# Shaping a minibinder against a putative gamma-glutamylcyclotransferase

The starting design is an 83-residue helical minibinder that rests its second and third helices, and the loop between them, against a putative gamma-glutamylcyclotransferase from Pseudomonadota. All structures and binding outcomes here are computed predictions, untested by experiment.

Target sequence: MGPEFEQDGKHVFVYGSLMYLPVWGQVVKGVYPCLNAVAKGYQRHAVPGETYPAMVADPGAQVQGLVWLNVLPEDVKNLDAFEGPEYERREIEVVLNTSGETLKAETYIWLNPGVLTDELWSVSGFEAEGMQAFLNKHVGNWNSTGQRK

Starting design: SREEEEERRLLPKFRRRLREIARENGVTDEEEIEELWQEWLRLYRVQKNSPTPGPSPELRFLHIANVVLRDYRERKEEEEEEQ

Computed backbone of the complex, before any changes:
């Protein structure tokens, strides 16, 4: 009757829209803690025409993001479906900002670098305007204003 | 601390809001409503110190409330199918 689920969790590093609870909560069913983390050797680009970013390998660069802890298999499947075919889930090492420790975490690597430009993704731009546009386009159970039950 | 004082102000408000939402979703038994609230508190404690950017207390409340109510509905549907 009560199945066992604890042993299968994966850490998931996110660097764009999934850093924000209104988006994350639209995709996953569980409640998880997160920590600030850095992915070294990667760069976060704007995707032309979109509000969300693309992360690709870039020696000498790094990306500040979040690692969600012990994400259960059902929610990893939900994240895979949400990200879609332009990203591939891969395991990387991330460095926790607070402790300097490394963790192995799953993350979503952009597969089509040829469509990217030099433009880096703007966290402040997303927080100011892009998140609302993203949520409007991908309507779900959440509203960024917290309206409705 | 300032955070502890804010929690003392907000948690009673969130408890009332969860009761309201539960009743709107057909959960009227007070013992079940209290169970939903205790699960909300447990999940809140799991997540509350997480550095996700920009969450208002209200957005965090709604996220966890939706999880708690969805899990309740799924459990009740499972019980009905077993009958």
């Amino acid at each position: 009757m009560g199945p066992e689920f604890e042993q299968d969790g994966k850490h998931v590093f996110v660097y764009g829209s999934l850093m924000y609870l209104p988006v994350w909560g639209q995709v996953v069913k569980g409640v998880y803690p997160c920590l600030n983390a850095v992915a070294k050797g990667y760069q976060r680009h704007a995707v032309p025409g979109e509000t969300y970013p693309a992360m690709v390998a870039d020696p000498g660069a790094q990306v500040q993001g979040l690692v969600w802890l012990n994400v259960l298999p059902e929610d990893v499947k939900n994240l895979d479906a949400f990200e879609g075919p332009e990203y591939e889930r891969r395991e990387i090492e991330v460095v926790l900002n607070t402790s300097g420790e490394t963790l192995k975490a799953e993350t979503y690597i952009w597969l089509n670098p040829g469509v990217l430009t030099d433009e880096l993704w703007s966290v402040s731009g997303f927080e100011a305007e892009g998140m609302q546009a993203f949520l409007n386009k991908h309507v779900g159970n959440w509203n960024s204003t917290g309206q409705r039950k | 601390s300032r955070e502890e004082e804010e929690e003392r102000r907000l948690l009673p408000k969130f408890r009332r809001r969860l009761r309201e939402i539960a009743r709107e979703n057909g959960v009227t038994d007070e013992e079940e409503i209290e169970e939903l609230w205790q699960e909300w508190l447990r999940l809140y404690r799991v997540q509350k110190n997480s550095p996700t950017p920009g969450p208002s207390p209200e957005l965090r409340f709604l996220h966890i409330a939706n999880v708690v109510l969805r899990d309740y509905r799924e459990r009740k549907e499972e019980e009905e199918e077993e009958q």

Binder residues L43, Q47 and V67 gather around target V31, while binder V46 meets target P33. The binder's loop lies across target M19 to L21, P33 to N36 and W68. Helix 3 also covers target L21 and P22, and its R70 and E74 hold target K29. Every edit below is to the binder.

## The helices at the interface

How does L62N change predicted binding? It erodes binding severely. Binder L62, in helix 3, has no lasting contact with the target, yet the variant cannot be placed reliably. Lost contacts do not explain this, though asparagine may support the helix less well than leucine.

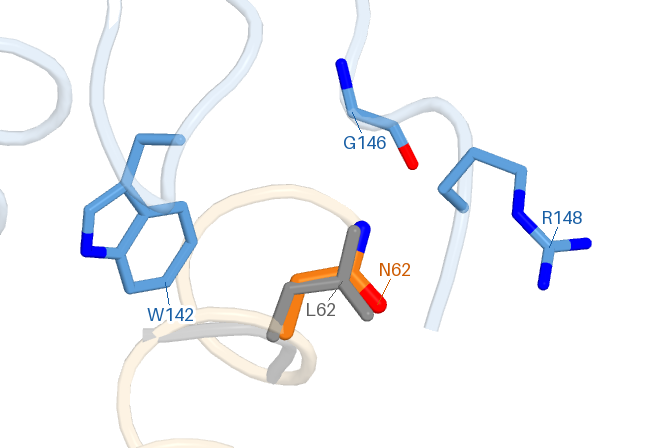
L62N, overlaid on the earlier pose, with the old side chain gray, the new one orange and target W142, G146 and R148 blue. Dashes in these pictures mark polar contacts in a single prediction; some don't hold up in repeat predictions, and the text doesn't count them.

Does R70D compromise recognition of the target? Yes, predicted recognition is weaker. Binder R70 lies against target K29 and hydrogen-bonds to its backbone, whereas the variant finds no dependable position. Aspartate is short and cannot donate that bond, which probably outweighs any attraction to the lysine.

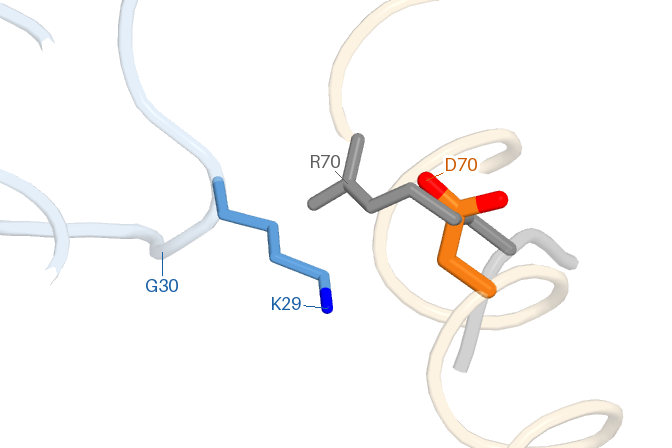
R70D beside target K29 and G30.

How does a variant with I21F, L43A, L62F and H63L compare with the best design so far in predicted affinity? It falls far short. Binder L43 ordinarily touches target V31 and binder H63 touches target L21, while binder I21 and L62 make no regular contact. With all four changed, no clear binding mode emerges, and no single edit can be blamed.

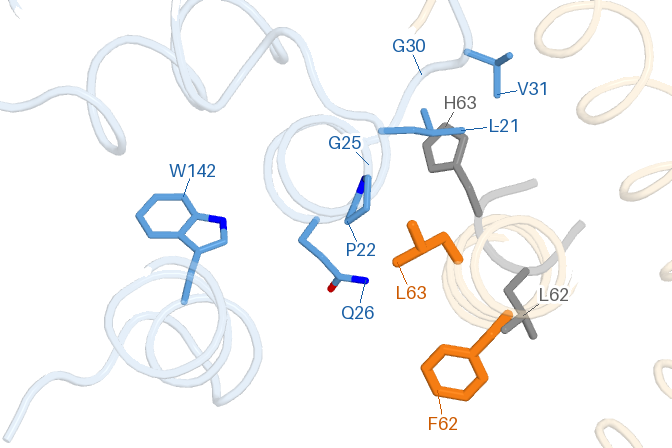
H63L and L62F with target residues including L21, P22, V31 and W142.

How does R70V stack up on modelled binding? It lands far behind, with no reliable placement. Valine, like aspartate, cannot supply arginine's hydrogen bond to the backbone of target K29. Since a neutral replacement also suffers, the likely problem is the loss of a long donor.

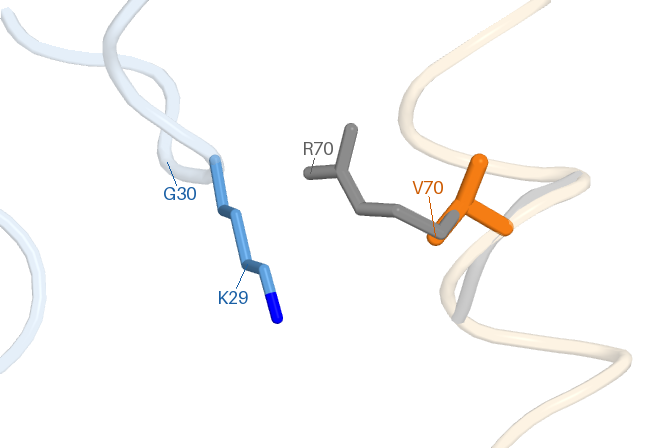
R70V, overlaid on the earlier pose, near target K29 and G30.

What does I64F do to predicted binding? It weakens binding sharply. Binder I64, in helix 3, only grazes target V31, and the phenylalanine variant has no convincing docked position. There may be too little room here for a rigid ring.

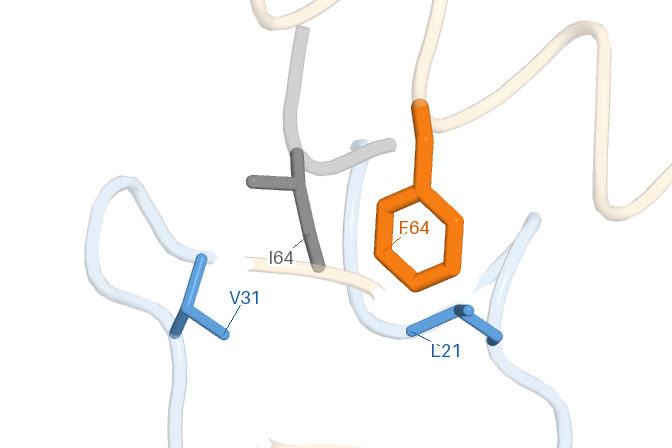
I64F with target L21 and V31.

Do Q47T, P51Y, L62Y and I64F together compromise recognition? Yes, predicted recognition suffers badly. Beforehand, binder Q47 meets target V31 and binder P51 lies along the target strand from C34 to N36. Afterward, the binder's placement is uncertain. I64F is damaging alone, so this trial says little about the other three edits.

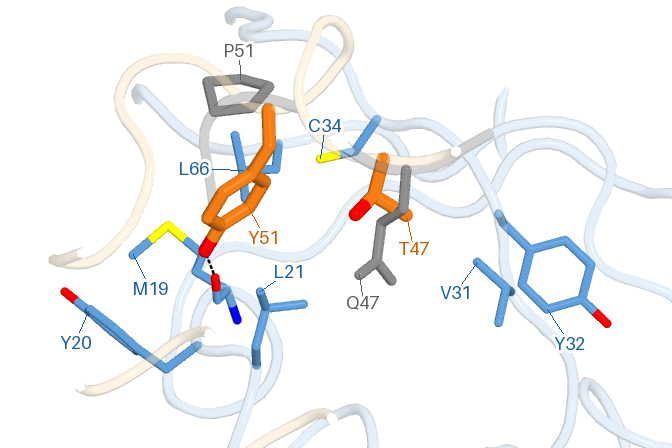
P51Y and Q47T with target residues including M19, Y20, V31 and C34.

How does V67Y compare with the best design so far in expected affinity? It falls a long way short. Binder V67 makes a compact hydrophobic contact with target V31, but with tyrosine no trustworthy complex forms in the prediction. The larger side chain plausibly holds helix 3 away from the target.

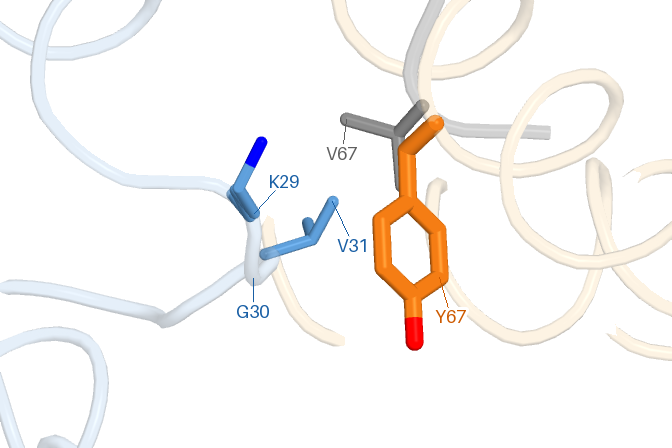
V67Y beside target K29, G30 and V31.

Where does Q47N stand on predicted binding? It is far behind, so the starting design remains the best so far. Binder Q47 reaches from helix 2 to target V31, whereas the variant has no well-defined position. Asparagine keeps the amide but is one carbon shorter, suggesting that reach or helix stability matters.

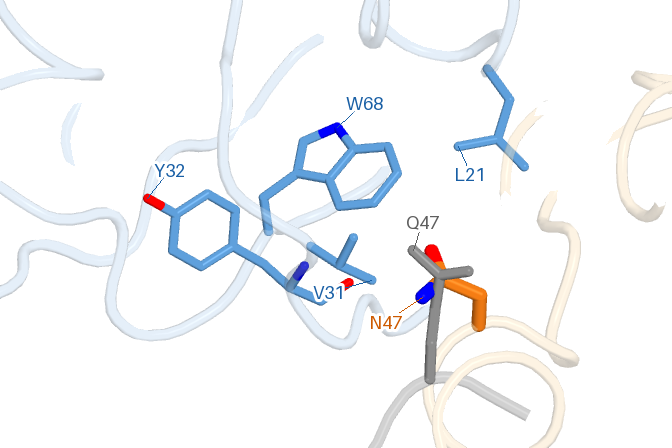
Q47N with target L21, V31, Y32 and W68.

## The loop and its helical frame

How does G54L alter predicted binding? It boosts binding greatly and is carried forward. Binder G54, in the loop, has no consistent partner, while leucine settles against target Y20 and E127. Covering the tyrosine ring and the glutamate's carbon chain apparently more than repays a lost hydrogen bond between binder T52 and the backbone of target M19.

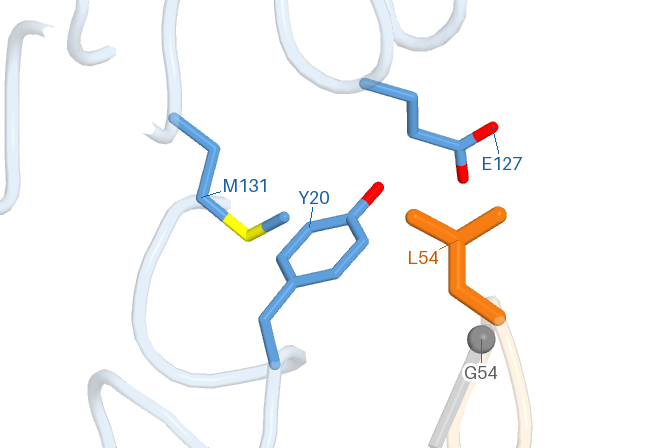
G54L with target Y20, E127 and M131.

Does E6R compromise recognition by this new design? No, predicted recognition is essentially unaffected, and the edit is not kept. Neither glutamate nor arginine at this helix 1 position engages the target, which probably explains why reversing the charge matters so little.

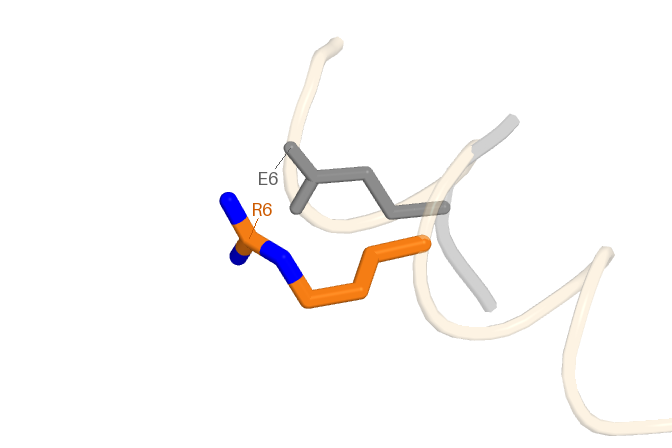
E6R, with no target residue near enough to be drawn.

How does V67Q compare with the best design so far in predicted affinity? It falls far below it. Valine's contact with target V31 gives way to an unresolved binding mode. Glutamine and tyrosine are both longer and more polar than valine, so the site seems to prefer a small hydrophobic group.

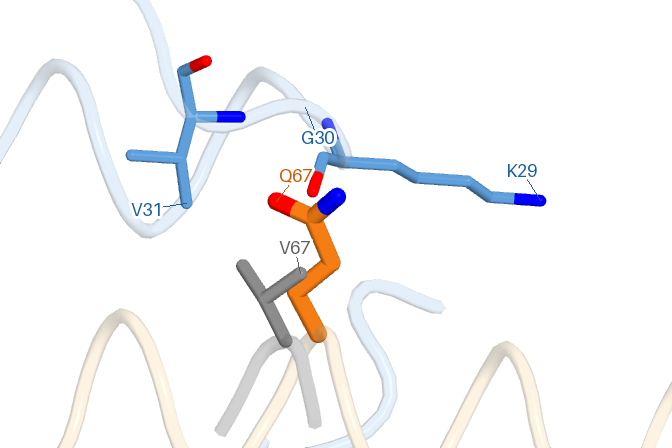
V67Q beside target K29, G30 and V31.

How does I64L stack up on computed binding? It comes in behind. In the design carrying G54L, binder I64 rests on target V31. Leucine does too, but binder Q47 loses a hydrogen bond it has been making to the backbone of target Y32. Together with I64F, this suggests that isoleucine's shape helps seat its neighbours.

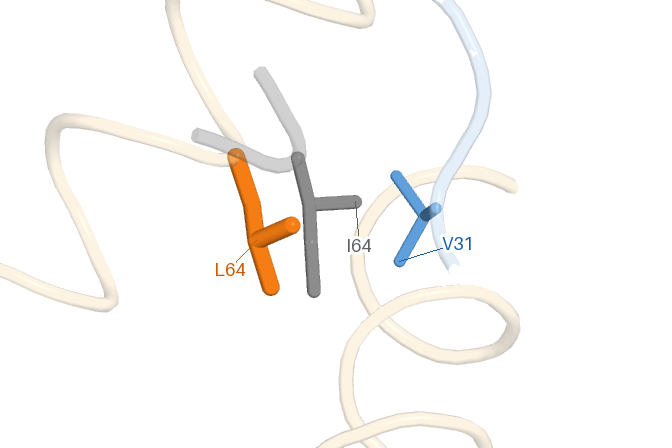
I64L next to target V31.

What do S50L, P53Q, L59R and E74D together do to predicted binding? They erode it heavily, leaving no credible placement. Before the edits, binder S50 hydrogen-bonds to the backbone of target C34, binder P53 covers target M19 and Y20, binder L59 meets target P22, and binder E74 just brushes target K29. Removing a hydroxyl and making nonpolar contacts polar could both hurt, but the effects cannot be separated.

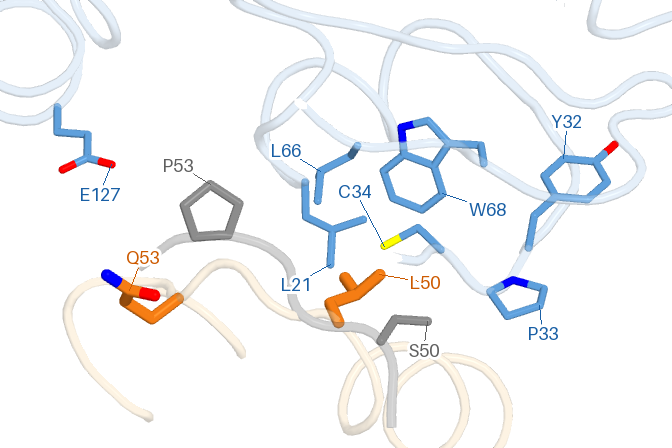
S50L and P53Q with target residues including L21, P33, C34 and W68.

Does T52I compromise recognition? No, predicted recognition improves, and the edit joins G54L. Binder T52 by now touches only target W68, whereas isoleucine contacts both target L21 and W68. Binder S50 also gains contact with target P33. With threonine's hydroxyl no longer bonding to the target, a fully nonpolar side chain probably suits this patch better.

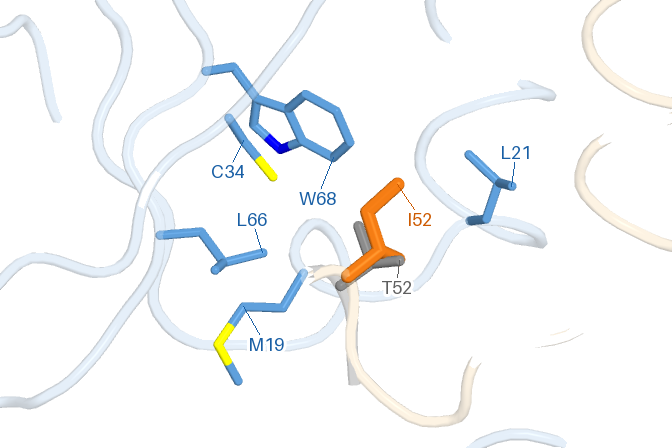
T52I with target M19, L21, C34, L66 and W68.

## Around target P33 and the interface rim

How does a variant with R16K, V46L, P55V and S56T compare with the best design so far in predicted affinity? It outperforms that design, and all four edits are kept. Binder L46 sits on target P33, as valine did. Binder V55 skims target L21, where proline no longer had a stable contact, and binder positions 16 and 56 stay unengaged. These small differences neither explain the gain clearly nor single out an edit.

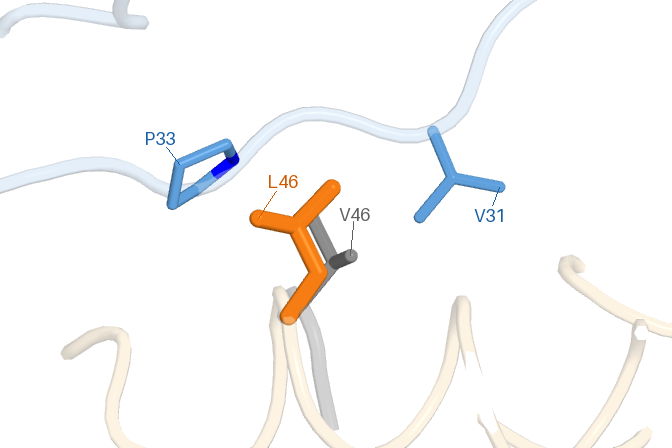
V46L with target V31 and P33.

Where does N66T stand on modelled binding? It is roughly level and is not adopted. Neither side chain at this helix 3 position holds a contact with the target. Binder V67 picks up target G30, but with no evident benefit.

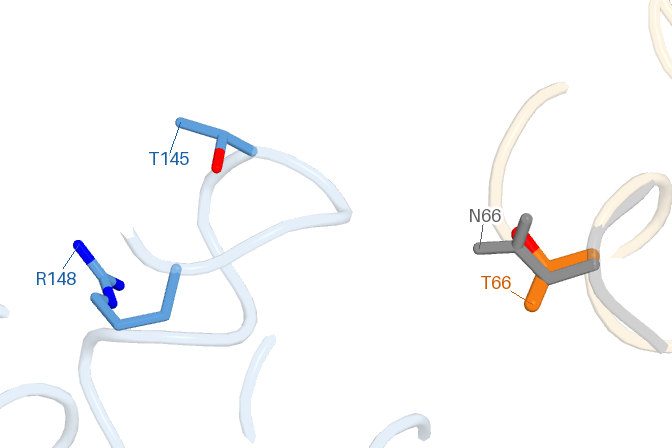
N66T with target T145 and R148.

How does L46F change predicted binding? It leaves binding about as it is, so leucine stays. Both side chains lean on target P33 from helix 2. The site appears to have room for a ring, but the extra bulk finds no new partner.

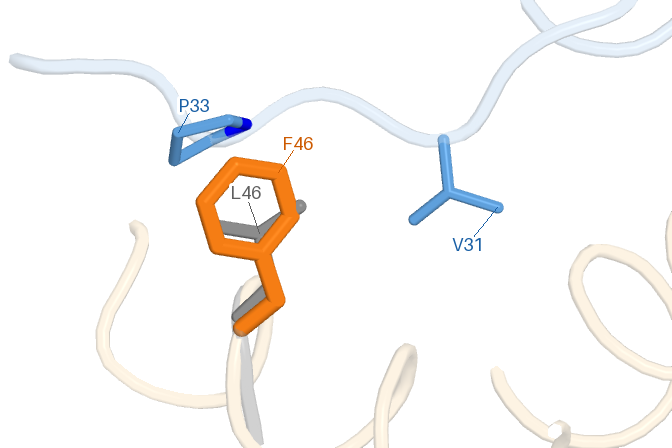
L46F with target V31 and P33.

## The whole interface

The best design overall carries R16K, V46L, T52I, G54L, P55V and S56T. Its interface is modelled with confidence, and it is predicted to bind far better than the start.

Final design: SREEEEERRLLPKFRKRLREIARENGVTDEEEIEELWQEWLRLYRLQKNSPIPLVTPELRFLHIANVVLRDYRERKEEEEEEQ

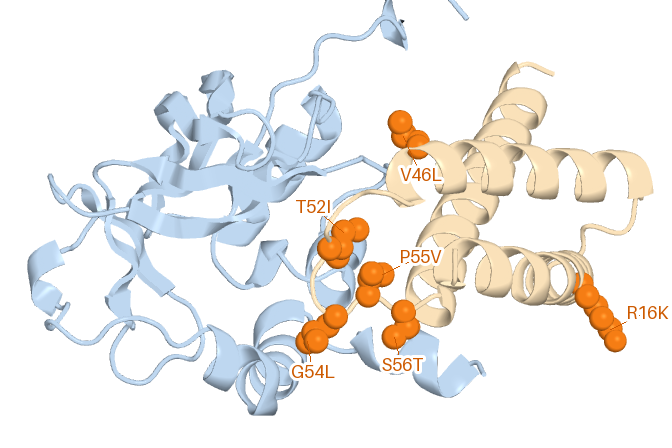
The final complex, with the target pale blue, the binder pale orange and side chains that differ from the start as orange spheres.

The predictions favor a binder loop that offers hydrophobic side chains: leucine at 54 for target Y20 and E127, and isoleucine at 52 for target L21 and W68. Around these, the best design retains S50 to bond with the backbone of target C34, plus prolines at 51 and 53, though none of these three is tested alone.

On the helices, the predictions favor a close fit around target V31, with glutamine at binder position 47, isoleucine at 64 and valine at 67, alongside the retained L43. They also favor arginine at binder position 70, a long donor for the backbone of target K29. Binder position 46 accepts leucine or phenylalanine against target P33.

The edits they disfavor are shortening 47, reshaping 64, putting larger or polar groups at 67, and putting short side chains at 70. Lack of contact is no guarantee of freedom either: binder positions 6 and 66 tolerate the edits tried, but the predictions strongly prefer leucine to asparagine at 62.